The target was the Cupin 2 conserved barrel domain-containing protein from Dietzia timorensis.

Target sequence: MEQNASSDNEGAAEWALIDSLGSAHPGGSTSKGVPEVKLLDVREGVRIIRIAFRAGDVMASHKAPGPIVILGQTGEVDVRIGNEGDPEAGDVTLRPGSALHIDSGKVHSLFANGPATVTLLLLTGT

Starting nanobody, numbered sequentially: DVQLVESGGGLVQPGGSLRLSCAASGDTGWLLLMGWYRQAPGKQRELVATITNLGIIKYADSVKGRFTISRDNAKNTVYLQMNSLRPEDTAVYYCNAERLDLGYKLKHYWGQGTLVTVSS

Predicted starting complex, target first:
């Protein structure tokens, strides 16, 4: 397909290459203690999101309205899954080359002891 | 919560230009996606253009090459430069934003709309 006269971000309706998944948190003026979140791509049924943690950044305990996949890109992110008393509760360290699938509605939190980056696939469709 | 205020609509002749602006205010945490939709009388609302907080852009085929979307993250403002306007572009243009909350919920916000009329 011929490219449009605009940037190559336009017209990528059927496929796209997404680079720079491991880009670090830039530092600076974002709220302390929370990671930077950037939307890398929008597809029907999915949002592809980069989450970049500084040392000590936390995504507090929460649950997603749909299933999610989290892929480790750089550094390590500790993920706590489930509540106290949940027989399937667990702790996982997400590293480069690992992916974590979490079912819809499952409570989890993320913490980075050092700088880290993950890719969140937020599944939004049927 | 998030409030979106559009401006820049009006009456313009075919071939003319307009620039729309949409400023977001309030709880503007992770505003991942901002964009423009339009609705002509008797038709469904349709996507015009979107831009992510990283700068990734999509356009509807009907506006490619004529419209340009841009975004100023520091001002939480999105712009739509509309050139080579046609009567078919006549519509109410709505600003839209998508925010991710801490529970990974995608919350969608709409402005009240700004009318663009392209007529001789």

All structures and binding effects here are computed predictions, not experimental findings.

For the T52->N + Y59->F variant, predicted affinity fell sharply. In CDR2, T52 had packed against the target's L39 and hydrogen-bonded to its backbone, while Y59 only grazed the target's E10. The variant had no reliable pose. Disturbing T52 seemed the likelier cause, but the changes were not separated.

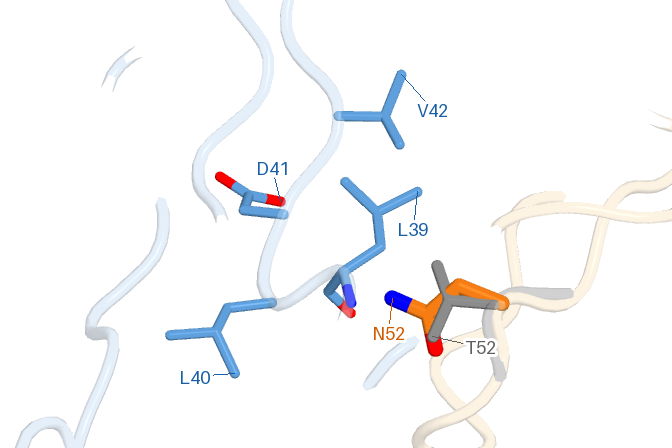
T52->N laid onto the earlier pose near target L39 to V42, with the old side chain gray, the new one orange and target residues blue. In every panel, a dashed line is a polar contact in that particular model; only those that persist from model to model count as bonds in the text.

When introduced into the starting binder, I56->R had essentially no effect on predicted binding. This CDR2 isoleucine had brushed the target's L39 and L40. Arginine only brushed L40 and found no partner for its charge, so the starting design remained the running best.

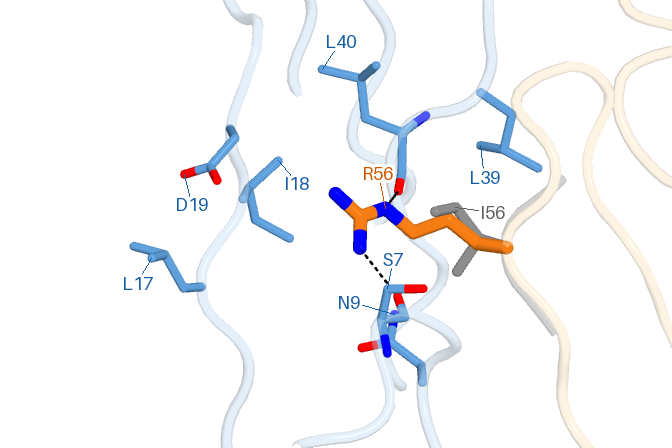
I56->R near target S7, D19, L39 and L40.

As a result of L100->V, predicted affinity was lost. In CDR3, L100 had lightly touched the target's hydrophobic V37, I49 and L122. The shorter valine may have fallen short of this patch, though its pose was too uncertain to tell.

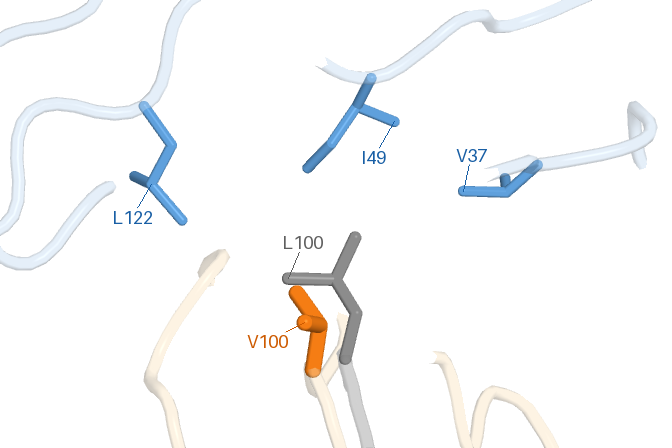
L100->V near target V37, I49 and L122.

I57->A gave a better predicted binder and became the running best. Neither side chain at this CDR2 position made steady contact with the target. However, the neighboring K58 gained a salt bridge to the target's D41, while the binder's K105 stopped packing against target P65. The benefit was probably indirect, perhaps through letting CDR2 settle differently.

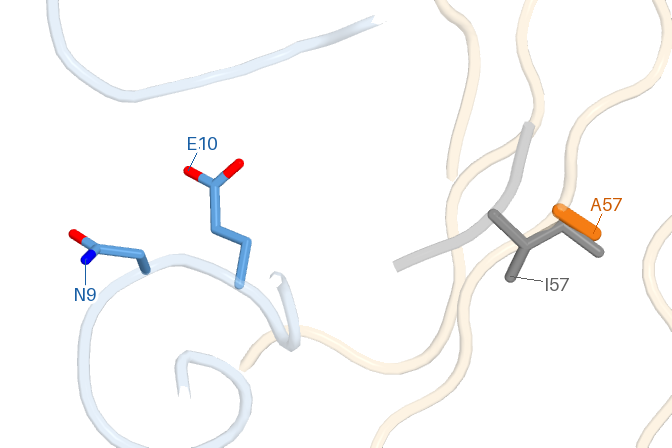
I57->A near target N9 and E10.

Once the binder acquired L106->A, the modelled complex was far less stable. This CDR3 leucine had rested against the target's R47 and L122. Alanine left no dependable pose, suggesting that a methyl group was too small to cover L122 and the aliphatic stem of R47.

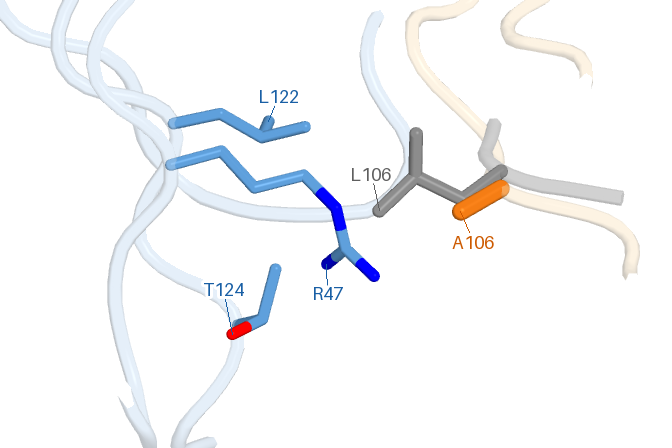
L106->A near target R47, L122 and T124.

For the Y104->N variant, predicted affinity declined. The CDR3 tyrosine had nestled among the target's M59, H62, A64, I68 and L120, with a hydrogen bond to H62. Asparagine offered just a hydrogen bond to the target's H108. The binder's W30 and K105 gained packing elsewhere, but its D61 came near the like-charged target E10. Losing the ring's broad packing probably mattered most.

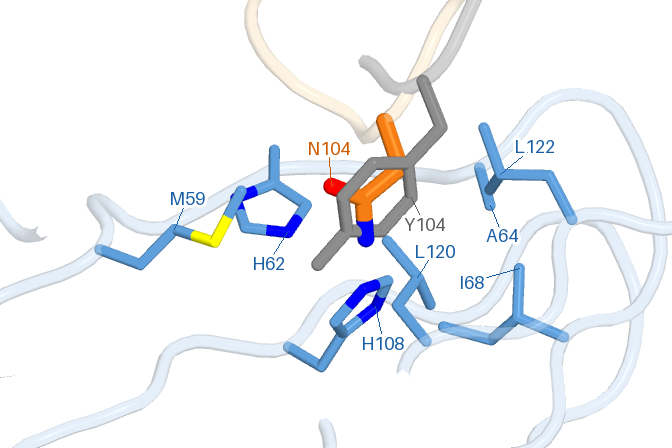
Y104->N among target M59, H62, A64, I68, H108 and L120.

Introduced into the running best, G29->L improved predicted binding and was kept. The CDR1 glycine had made no steady contact, and leucine only skimmed the target's S31 and V34. Next door, W30 gained a hydrogen bond to the backbone of target P35. Replacing a flexible glycine may have steadied the loop and positioned the tryptophan.

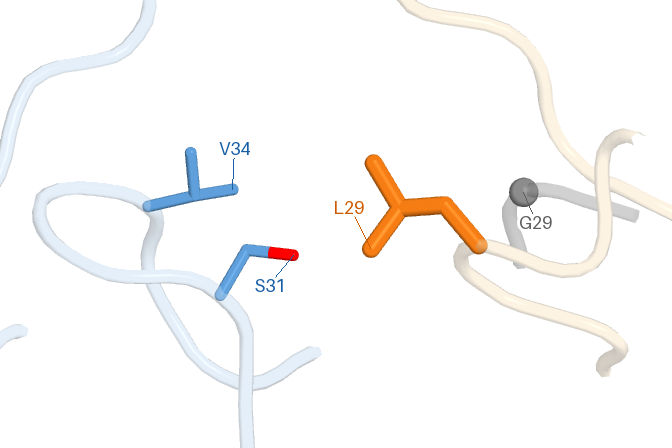
G29->L near target S31 and V34.

With N53->S + G103->K, much predicted affinity was lost, and no pose could be trusted. In CDR2, N53 had hydrogen-bonded to the backbone of the target's V37 and L39, packed against K38 and bonded to it through its own backbone. In CDR3, G103 had lain lightly along the target's loop from H62 to P65. Serine may have been too short for that network, or lysine may have crowded the loop near the positive K63.

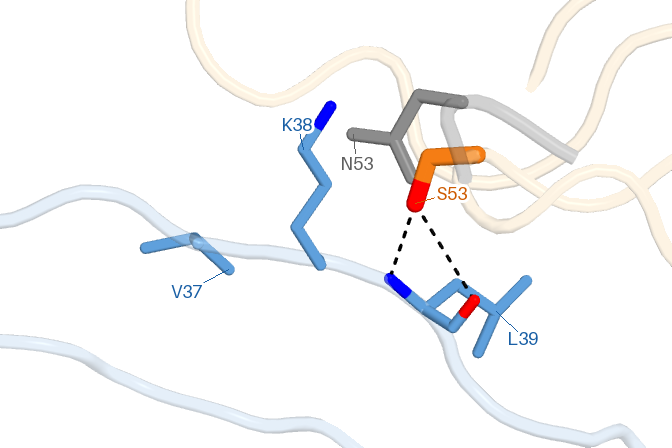
N53->S near target V37, K38 and L39.

L106->D made a far worse predicted binder, with no credible pose. Aspartate could in principle have paired with the target's R47, but it removed the leucine's packing there and put a charge beside target L122. Together with the alanine result, this suggested a need for hydrophobic bulk.

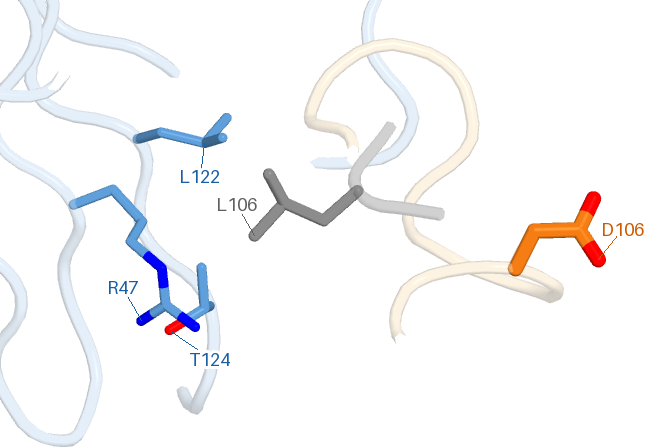
L106->D laid onto the earlier pose near target R47, L122 and T124.

Once the binder acquired T28->I + L100->M, the modelled complex was more stable, and both changes were carried forward. Position 28 in CDR1 made no steady contact before or after. Methionine packed against the target's V37 and L120, where leucine had only skimmed the patch. Longer reach would fit the earlier decline with valine, although the methionine was never tested alone.

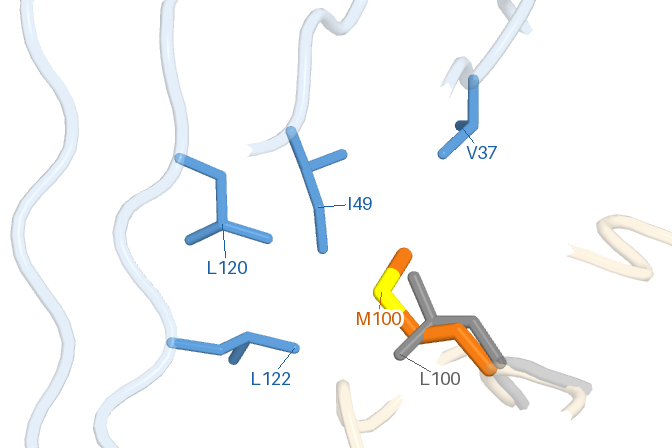
L100->M near target V37, I49, L120 and L122.

For the L32->Y variant, predicted affinity dropped steeply. This CDR1 leucine had packed against the target's L39 and I49. The larger, more polar tyrosine may not have fitted against those strand residues, but the pose was too uncertain to confirm a clash.

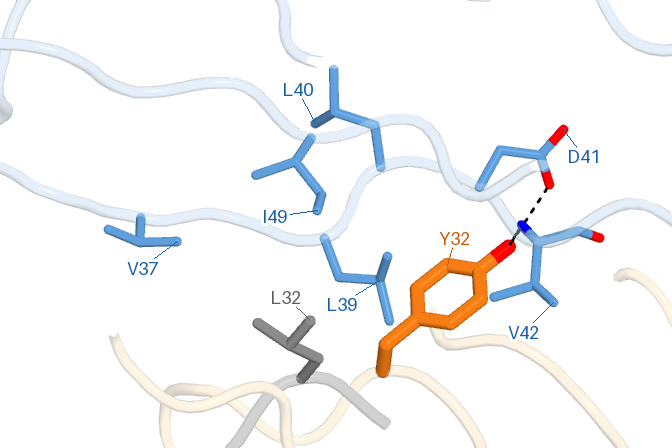
L32->Y near target V37, L39, V42 and I49.

When introduced together, L54->A + I56->R improved predicted binding and gave a new running best. In CDR2, L54 had only grazed the target, whereas alanine packed against its K38 and L40. R56 traded isoleucine's packing on target L40 for packing and a salt bridge with D41, plus a hydrogen bond to S7. The binder's M100 lost its packing on V37 and L120. Since I56->R had been neutral in the starting design, the arginine may have needed the smaller A54 or the intervening changes to reach D41.

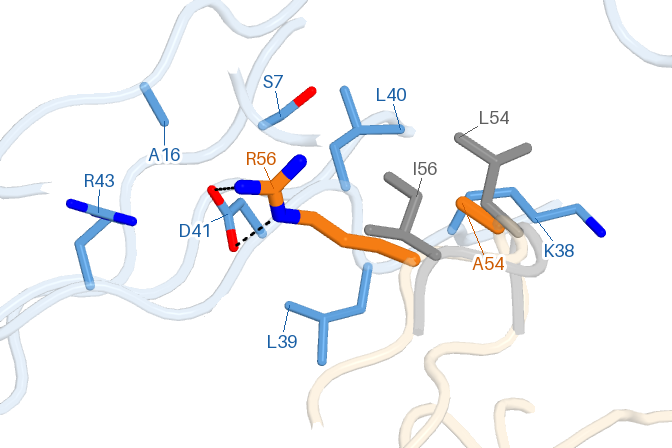
L54->A + I56->R near target S7, K38, L40 and D41.

As a result of K105->R, predicted affinity was neither gained nor lost. The CDR3 lysine had just reached the target's P65, and arginine packed against it more fully. That extra contact apparently added little, and the lysine stayed.

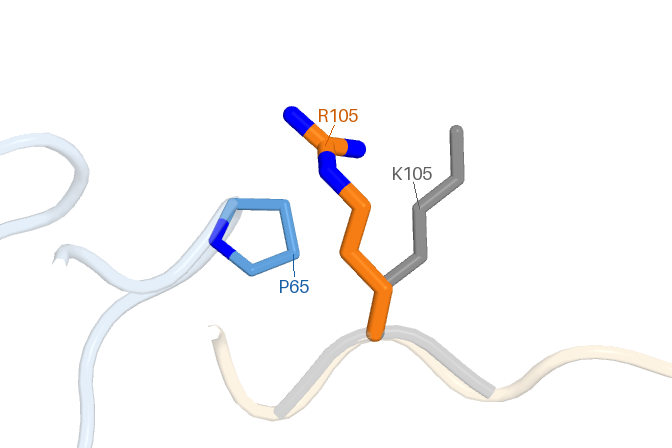
K105->R beside target P65.

Y104->Q gave a worse predicted binder. Tyrosine had filled its pocket and by now hydrogen-bonded to both H62 and H108 of the target. Glutamine merely brushed the target's K63, A64 and P65, the pose shifted, and the binder's W30 lost its bond to P35. As with asparagine, an amide seemed a poor substitute for the ring.

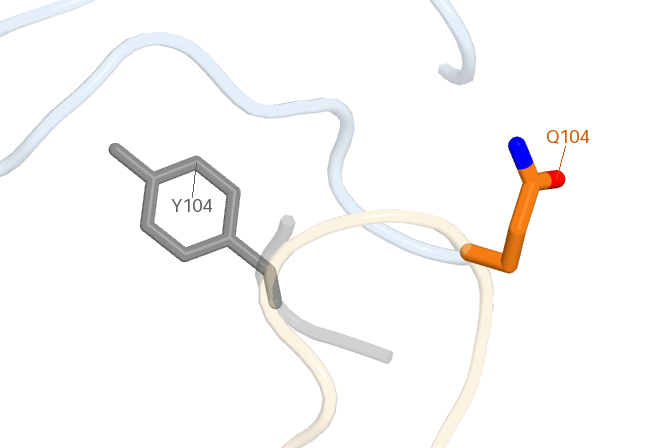
Y104->Q with the old binder laid onto the new pose, where no target residue is close enough to be drawn.

Once the binder acquired T52->K + R56->L, the modelled complex was much less stable. K52 packed against the target's L39 and L40, but its backbone hydrogen bond was to L40 instead of L39. L56 gave up the arginine's bonds to target D41 and S7 for packing on A5. The binder's K58 also lost its bonds to D41 and V42, and its L32 came off V37. New contacts from the binder's M100 and L102 apparently did not compensate, though neither change could be blamed alone.

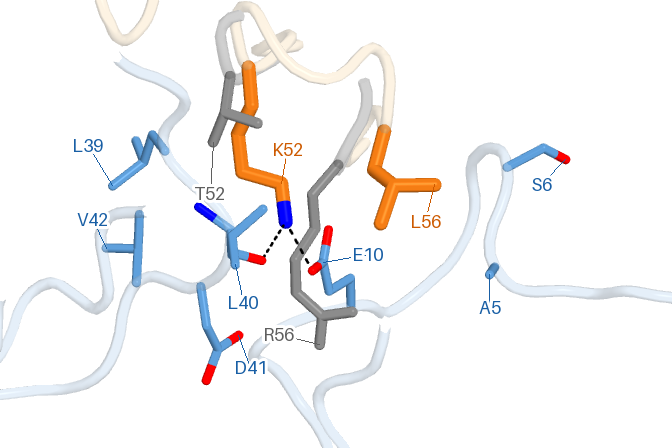
T52->K + R56->L near target A5, L39, L40, D41 and V42.

For the L32->I + T52->I variant, predicted affinity fell far below that of the running best. I32 kept contact with the target's L39 but lost V37. I52 packed against L39 and L40 but had no hydroxyl to bond to the L39 backbone. The binder's K58 lost its salt bridge to D41, although M100 regained V37. Every variant replacing T52 had fared badly, always alongside a second change, so its importance remained an inference.

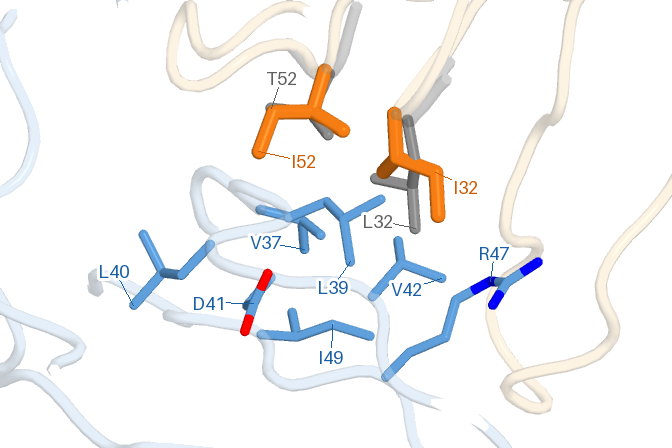
L32->I + T52->I near target V37, L39, L40 and I49.

The best design overall carried T28->I + G29->L + L54->A + I56->R + I57->A + L100->M. It was predicted to bind far better than the starting nanobody, with a confidently modelled interface.

Final sequence: DVQLVESGGGLVQPGGSLRLSCAASGDILWLLLMGWYRQAPGKQRELVATITNAGRAKYADSVKGRFTISRDNAKNTVYLQMNSLRPEDTAVYYCNAERMDLGYKLKHYWGQGTLVTVSS

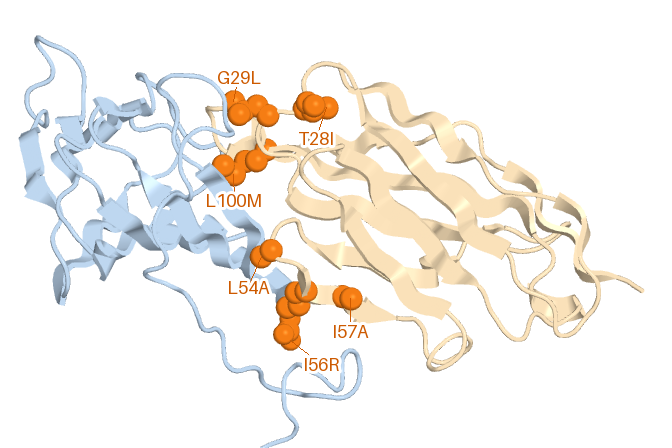
The final complex, with the target pale blue, the binder pale orange and side chains that differ from the start as orange spheres.

The predictions favored a binder that gripped the target's strand from V37 to V42. Short polar side chains at T52 and N53 bonded to its backbone, W30, L32 and L33 covered its hydrophobic residues, a small A54 sat against it, and positive R56 and K58 paired with its D41. In CDR3, they favored aromatic Y104 in the pocket by the target's H62 and H108, and hydrophobic L106 against R47 and L122, with the binder's E98 pairing with R47. Leucine was preferred to glycine at binder position 29, and alanine to isoleucine at 57. The changes to avoid were amides at 104, a small or acidic residue at 106, valine at 100, tyrosine at 32 and, less certainly, replacements of T52 or N53.